User: The target is a thioredoxin family protein from Faecalibacillus intestinalis.

Target sequence: MNICKKSLNVIMMLFILFNICACKNENKISESYPKIYDYLDSITIDTFKNKIKNKDTFIVYVGRPTCSDCELLDDRLISNIEEDSSLKKILYMNITIIHENKSKWNDFKSTYNIKGTPAFISIKNGEIKSNYSWTKENGFDFEVFMEWIKKEKQDCLYES

Starting minibinder sequence: QFSLEDLQEMMEILQRHLRRVQERRQEQQQGGDADADEEARLREALEFLFDLYAQERARESAQ

Reply: All structures and binding changes here are predicted, not measured.

User: The binder's Asp6 forms a salt bridge with target Lys5. Does Asp6 to Thr strengthen binding?

Reply: No, predicted binding stays roughly where it was, and the starting design remains the parent. Thr6 makes no lasting contact, so the bridge seems dispensable.

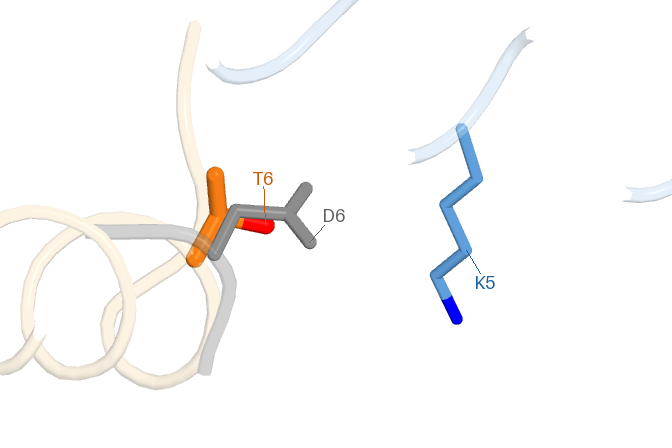
Asp6 to Thr near target Lys5, with the old side chain gray, the new one orange and target residues blue. Here and below, any dashes link polar atoms that lie close in one sampled model; some don't hold up in repeat predictions, and the text doesn't count them.

User: Leu42 rests on target Leu17, and Phe50 on target Glu31, Ser32, Tyr33, Pro34 and Tyr37. How would you categorise Leu42 to Met with Phe50 to Arg?

Reply: Strongly affinity-reducing in the prediction, with no reliable binding pose. Putting a charge against the target's rings may be costly, though Met42 could also contribute.

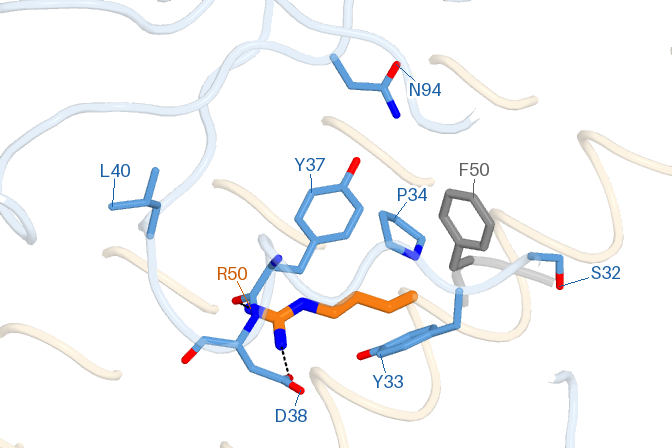
Phe50 to Arg near target Tyr33, Pro34 and Tyr37.

User: Arg43 lies against target Asp38 in a salt bridge. With Arg43 to Asn, is binding predicted to drop?

Reply: Yes, sharply, and the binder's placement becomes uncertain. Asparagine is short and neutral, so it probably cannot replace that charge pairing.

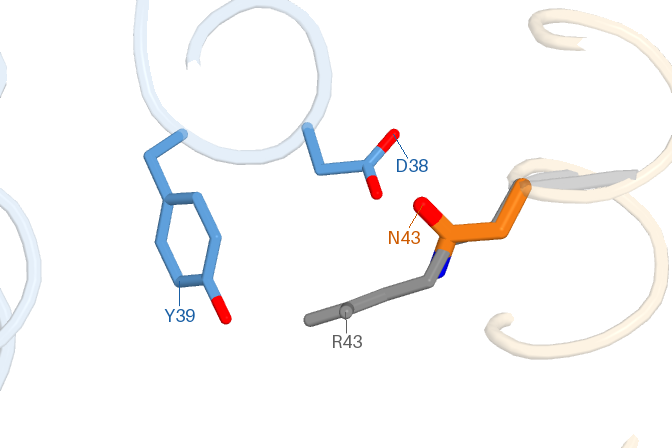
Arg43 to Asn, overlaid on the parent's pose, near target Asp38 and Tyr39.

User: Leu46 contacts target Tyr33 and Tyr37, and Glu47 contacts Tyr33. Is Leu46 to Val with Glu47 to Leu tolerated?

Reply: No, much predicted affinity is lost, and no clear pose emerges. Both substitutions may disturb the fit around target Tyr33, but this mutant cannot separate them.

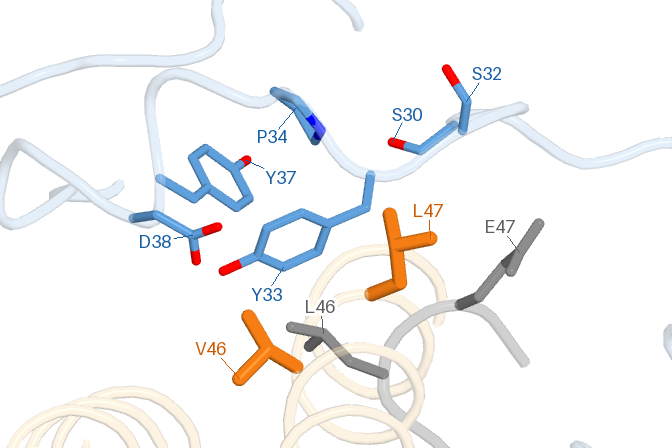
Leu46 to Val and Glu47 to Leu near target Tyr33 and Tyr37.

User: Phe50 lies along target Glu31 to Pro34 and against Tyr37. True or false: the Phe50 to Tyr mutant and the parent bind about equally.

Reply: False; the mutant is predicted to bind better and becomes the parent. Tyr50 keeps most of the ring packing and adds a hydrogen bond to target Glu31, the likely source of the gain.

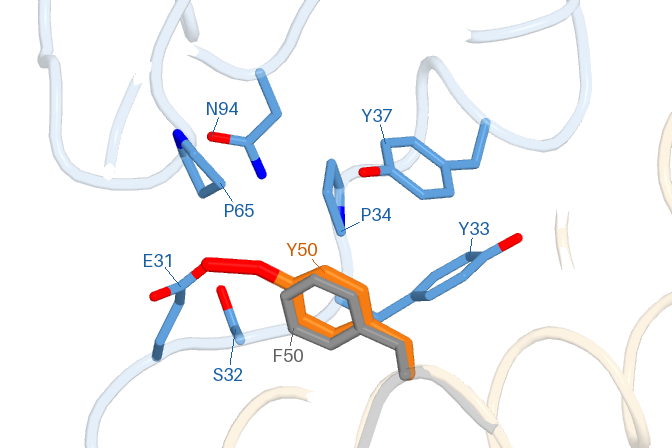
Phe50 to Tyr near target Glu31, Tyr33, Pro34 and Tyr37.

User: Glu44 grazes target Ile20, and Glu47 rests on target Tyr33. Does Glu44 to Tyr with Glu47 to Ala strengthen binding?

Reply: No, predicted binding gets far weaker, without a dependable pose. Alanine may be too short to cover target Tyr33, or the new tyrosine too bulky.

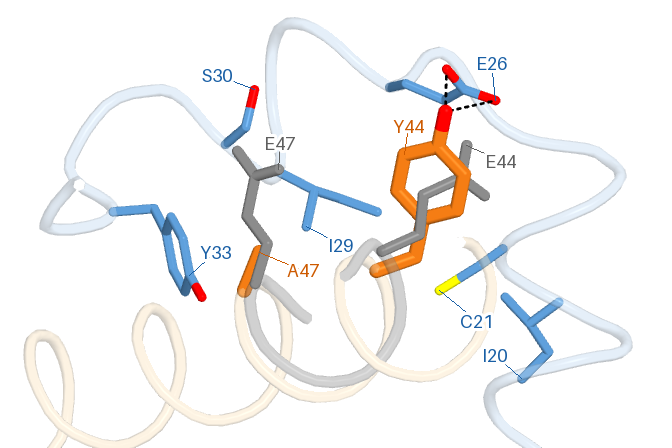
Glu44 to Tyr and Glu47 to Ala near target Ile20 and Tyr33.

User: How would you categorise Glu47 to Leu alone, at that same contact with target Tyr33?

Reply: Strongly affinity-reducing, by prediction. Leu47 still touches Tyr33, while the binder's Leu46 loses target Tyr37. Leucine's branched shape may fit poorly, but the contacts do not explain so large a drop.

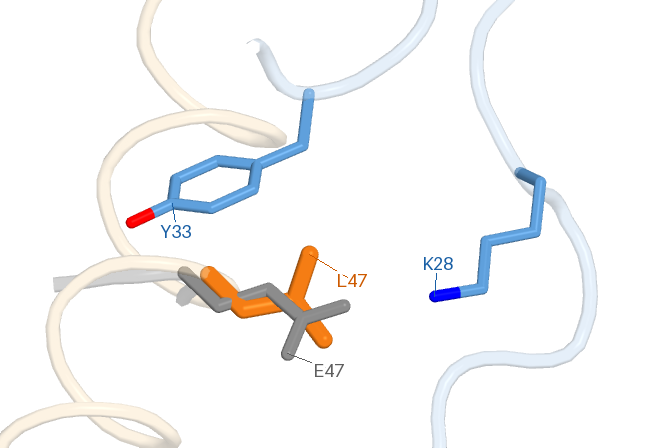
Glu47 to Leu near target Lys28 and Tyr33.

User: Leu14 contacts target Met13. Gln15 touches target Asp41 and hydrogen-bonds to Ser42 and the backbone of Tyr37, Leu40 and Ser42. With Leu14 to Ile and Gln15 to Met, is binding predicted to drop?

Reply: Yes, steeply. Ile14 has no stable contact, and Met15 rests on target Tyr37 and Ser42 without the hydrogen bonds. Losing those is a plausible cause, though either substitution could matter.

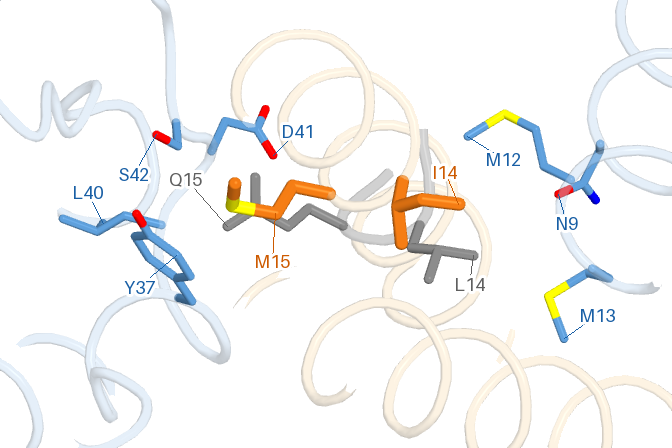
Leu14 to Ile and Gln15 to Met near target Met13, Tyr37 and Ser42.

User: Is Gln15 to Tyr tolerated at that site on the target backbone?

Reply: No, predicted affinity falls heavily, and the pose is unresolved. A bulky ring probably cannot reproduce the bonds of glutamine's amide, which both donates and accepts hydrogen bonds.

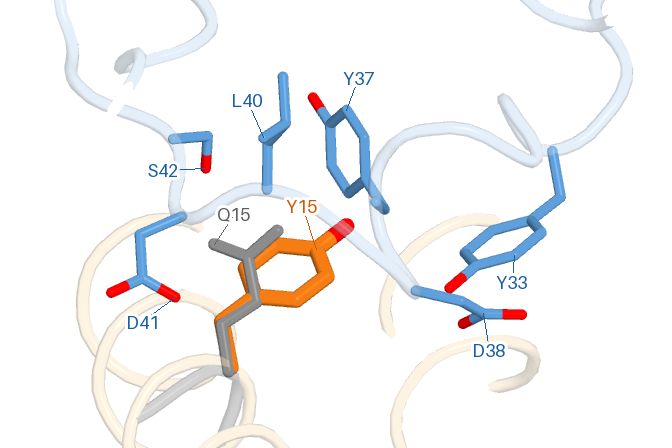
Gln15 to Tyr, overlaid on the parent's pose, near target Tyr37, Leu40 and Ser42.

User: Glu47 contacts target Tyr33, and Tyr50 hydrogen-bonds to target Glu31. True or false: Glu47 to Arg with Tyr50 to Phe binds about as well as the parent.

Reply: False; it is predicted to bind worse. Arg47 keeps the Tyr33 contact, but Phe50 loses the hydrogen bond and lies against target Ser32, Pro34 and Pro65. That fits the earlier preference for tyrosine, leaving arginine's share unknown.

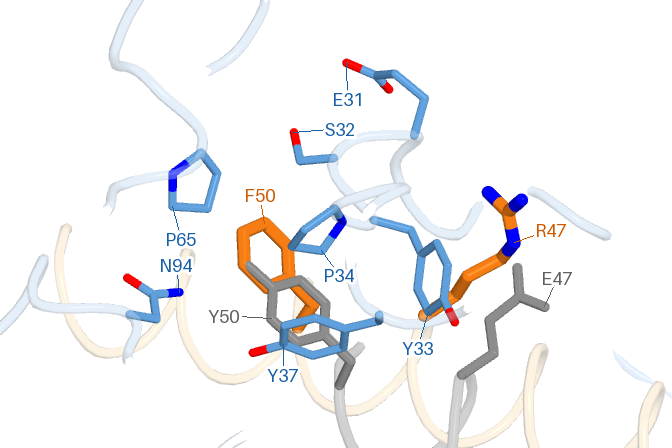
Glu47 to Arg and Tyr50 to Phe near target Glu31, Tyr33 and Pro34.

User: Phe2 rests on target Leu8 and Met12, and Glu44 skims target Ile20. Does Phe2 to Val with Glu44 to Gln strengthen binding?

Reply: No, predicted binding is about the same, so the parent stays. Neither new residue holds a contact, suggesting that the old ones contribute little.

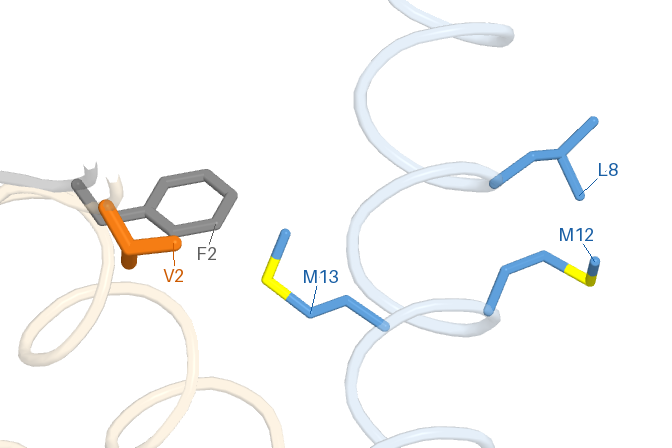
Phe2 to Val near target Leu8, Met12 and Met13.

User: Glu47 sits on target Tyr33, and Ala54 just brushes target Ile29. How would you categorise Glu47 to Met with Ala54 to Val?

Reply: Affinity-enhancing in the prediction, and both join Tyr50 in the new parent. Met47 keeps Tyr33, Val54 meets target Glu31, and the binder's Tyr53 gains target Ile97. Unbranched methionine may fit where leucine does not, and valine may fill a gap, but neither is isolated. Leu46 again loses target Tyr37, so that loss hardly explains the Leu47 result.

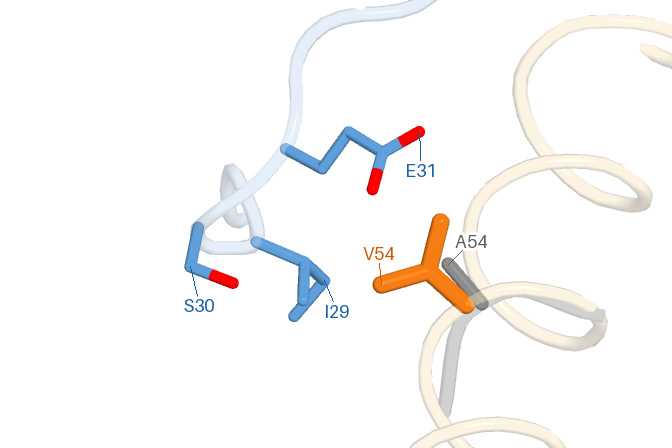
Ala54 to Val near target Ile29, Ser30 and Glu31.

User: Gln15 bonds to the target backbone, and Tyr50 to target Glu31. With Gln15 to Glu and Tyr50 to His, is binding predicted to drop?

Reply: Yes, greatly, with no trustworthy pose. Glutamate lacks the amide's hydrogen-bond donor, and histidine may not reach Glu31; either could be responsible.

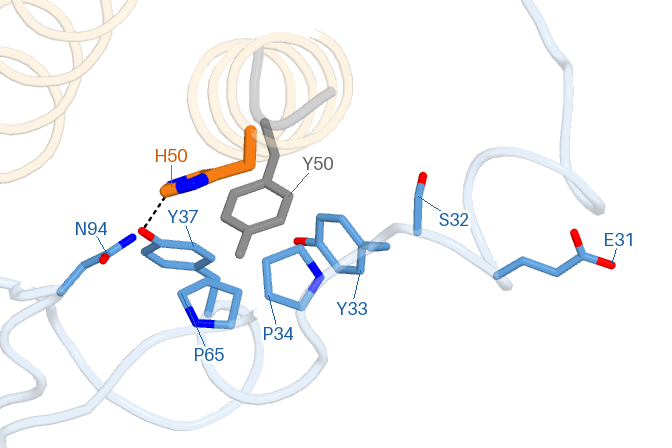
Tyr50 to His near target Glu31, Tyr33 and Tyr37.

User: Met10 touches target Met12, and Gln15 has its backbone bonds. Is Met10 to Lys with Gln15 to Glu tolerated?

Reply: No, the predicted loss is large and the pose uncertain. Glu15 recurs here, suggesting that its charge sits badly beside target Asp41 and backbone carbonyls, though it never appears alone.

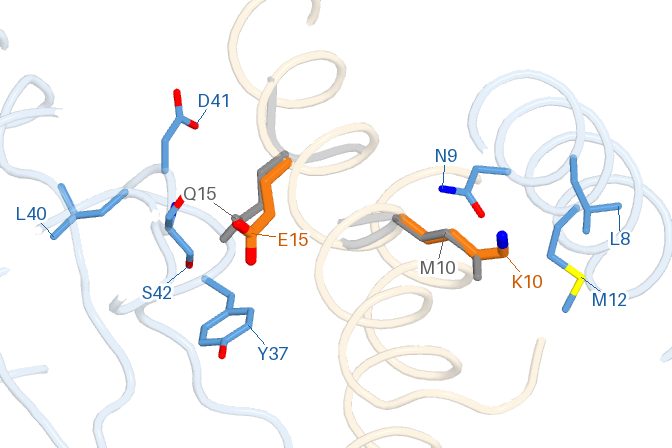
Met10 to Lys and Gln15 to Glu, overlaid on the parent's pose, near target Met12, Asp41 and Ser42.

User: True or false: Gln15 to Leu, at the same hydrogen-bonded site, binds about as well as the parent.

Reply: False; it is predicted to bind far worse. Leu15 touches only target Tyr37, the pose moves, and the binder's Gln22 and Arg43 lose target Asp38. The amide's bonds probably hold the first helix in place.

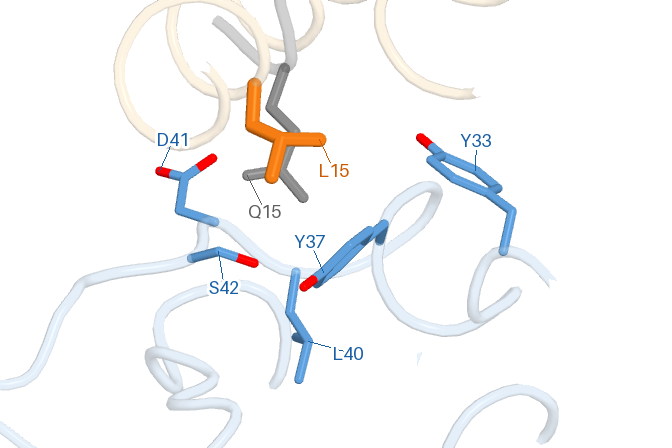
Gln15 to Leu near target Tyr37, Leu40 and Ser42.

User: Arg43 contacts target Asp38, and Tyr50 spans target Glu31 to Pro34 and Tyr37. Does Arg43 to Gln with Tyr50 to Leu strengthen binding?

Reply: No, predicted binding is much weaker, with no settled pose. The mutant gives up both a positive charge near Asp38 and the ring with its hydroxyl, and each loss may count.

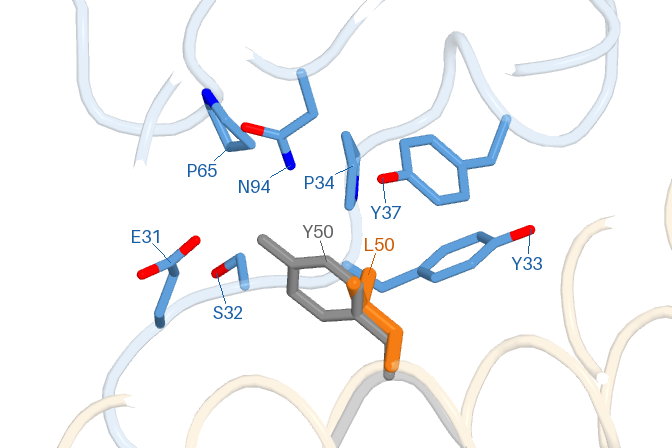
Tyr50 to Leu, overlaid on the parent's pose, near target Glu31, Tyr33 and Tyr37.

User: Leu46 rests on target Tyr33. Arg57 forms salt bridges with target Glu31 and Glu100 and touches Thr96 and Ile97. How would you categorise Leu46 to Lys with Arg57 to Asn?

Reply: Strongly affinity-reducing as modelled, with no reliable placement. Asparagine cannot form those bridges, and lysine brings charge to a nonpolar contact; their effects cannot be told apart.

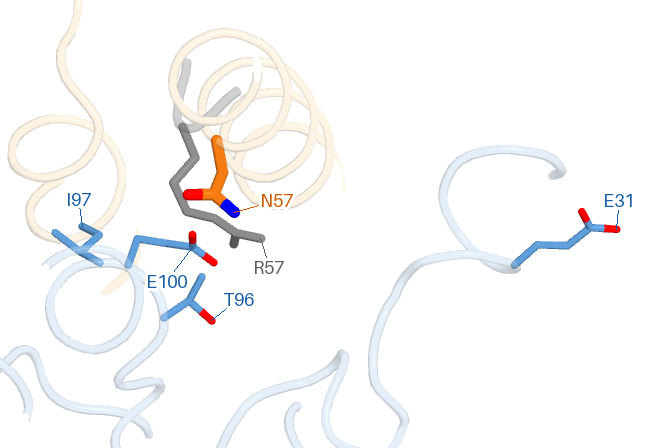
Arg57 to Asn near target Glu31, Thr96, Ile97 and Glu100.

User: Glu44 has no lasting contact in this parent, and Leu49 lies against target Ile16. With Glu44 to Leu and Leu49 to Arg, is binding predicted to drop?

Reply: Yes, substantially, and the pose is unclear. Arginine probably suits the hydrophobic surface around Ile16 poorly, though Leu44 may contribute.

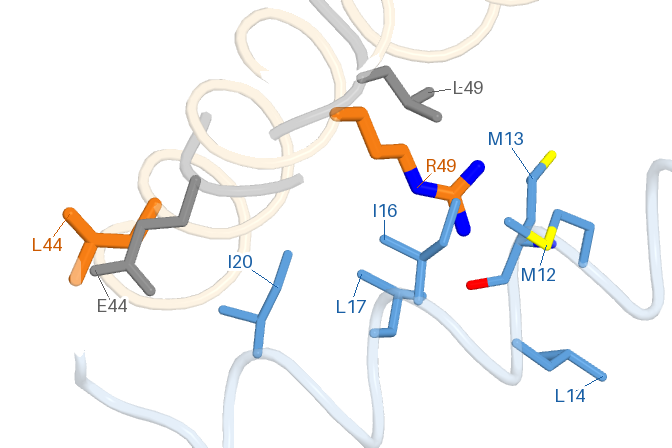
Glu44 to Leu and Leu49 to Arg, overlaid on the parent's pose, near target Ile16, Leu17 and Ile20.

User: Leu18 only grazes target Asp38, and Gln26 hydrogen-bonds to target Lys88. Is Leu18 to Tyr with Gln26 to Glu tolerated?

Reply: Yes, predicted affinity even improves greatly, and both are kept. Tyr18 lies against Asp38 and hydrogen-bonds to it, while Glu26 forms a salt bridge with Lys88. Either could drive the gain. The binder's Glu9 also pairs with target Lys5, and Gln15 keeps its backbone bonds while losing the one to the side chain of target Ser42.

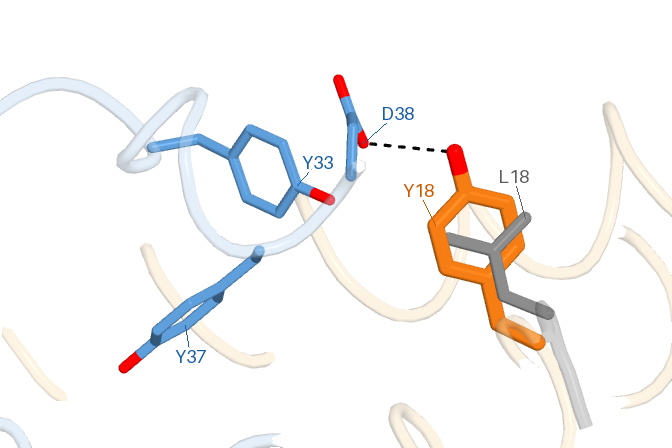
Leu18 to Tyr near target Tyr33, Tyr37 and Asp38.

User: Which design is best overall, and what does this target want?

Reply: That last mutant, predicted to bind far better than the start. It carries Leu18 to Tyr, Gln26 to Glu, Glu47 to Met, Phe50 to Tyr and Ala54 to Val.

Final sequence: QFSLEDLQEMMEILQRHYRRVQERREEQQQGGDADADEEARLREALMFLYDLYVQERARESAQ

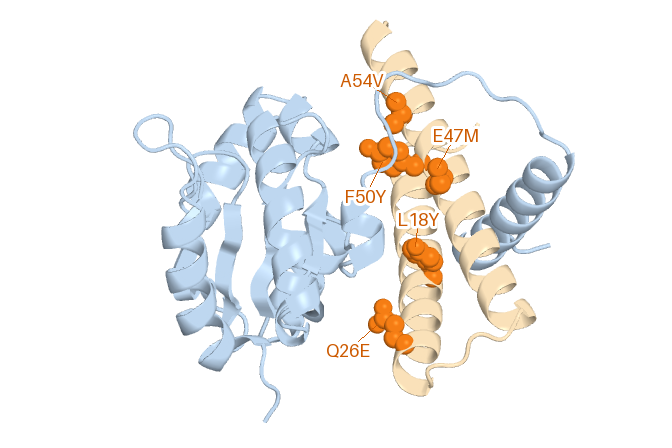
The final complex, with the target pale blue, the binder pale orange and side chains that differ from the start as orange spheres.

The predictions favor a binder that grips the target between Glu31 and Ser42. The clearest needs are Gln15's amide against the backbone, Arg43's charge at target Asp38, and Tyr50's ring on target Tyr33, Pro34 and Tyr37, with its hydroxyl bonded to Glu31.

Evidence from paired substitutions also favors Tyr18 at target Asp38, Glu26 at Lys88, Met47 on Tyr33 and Val54 beside Glu31. It supports keeping Arg57 between the target's glutamates, and leucine at binder positions 46 and 49. Binder Phe2 and Asp6 look replaceable, and position 44 appears to accept glutamine.

The predictions argue against replacing Gln15 or Arg43, placing leucine at 47, and using anything tried other than tyrosine at 50. More tentatively, they disfavor positive charges on the nonpolar contacts at 46 and 49.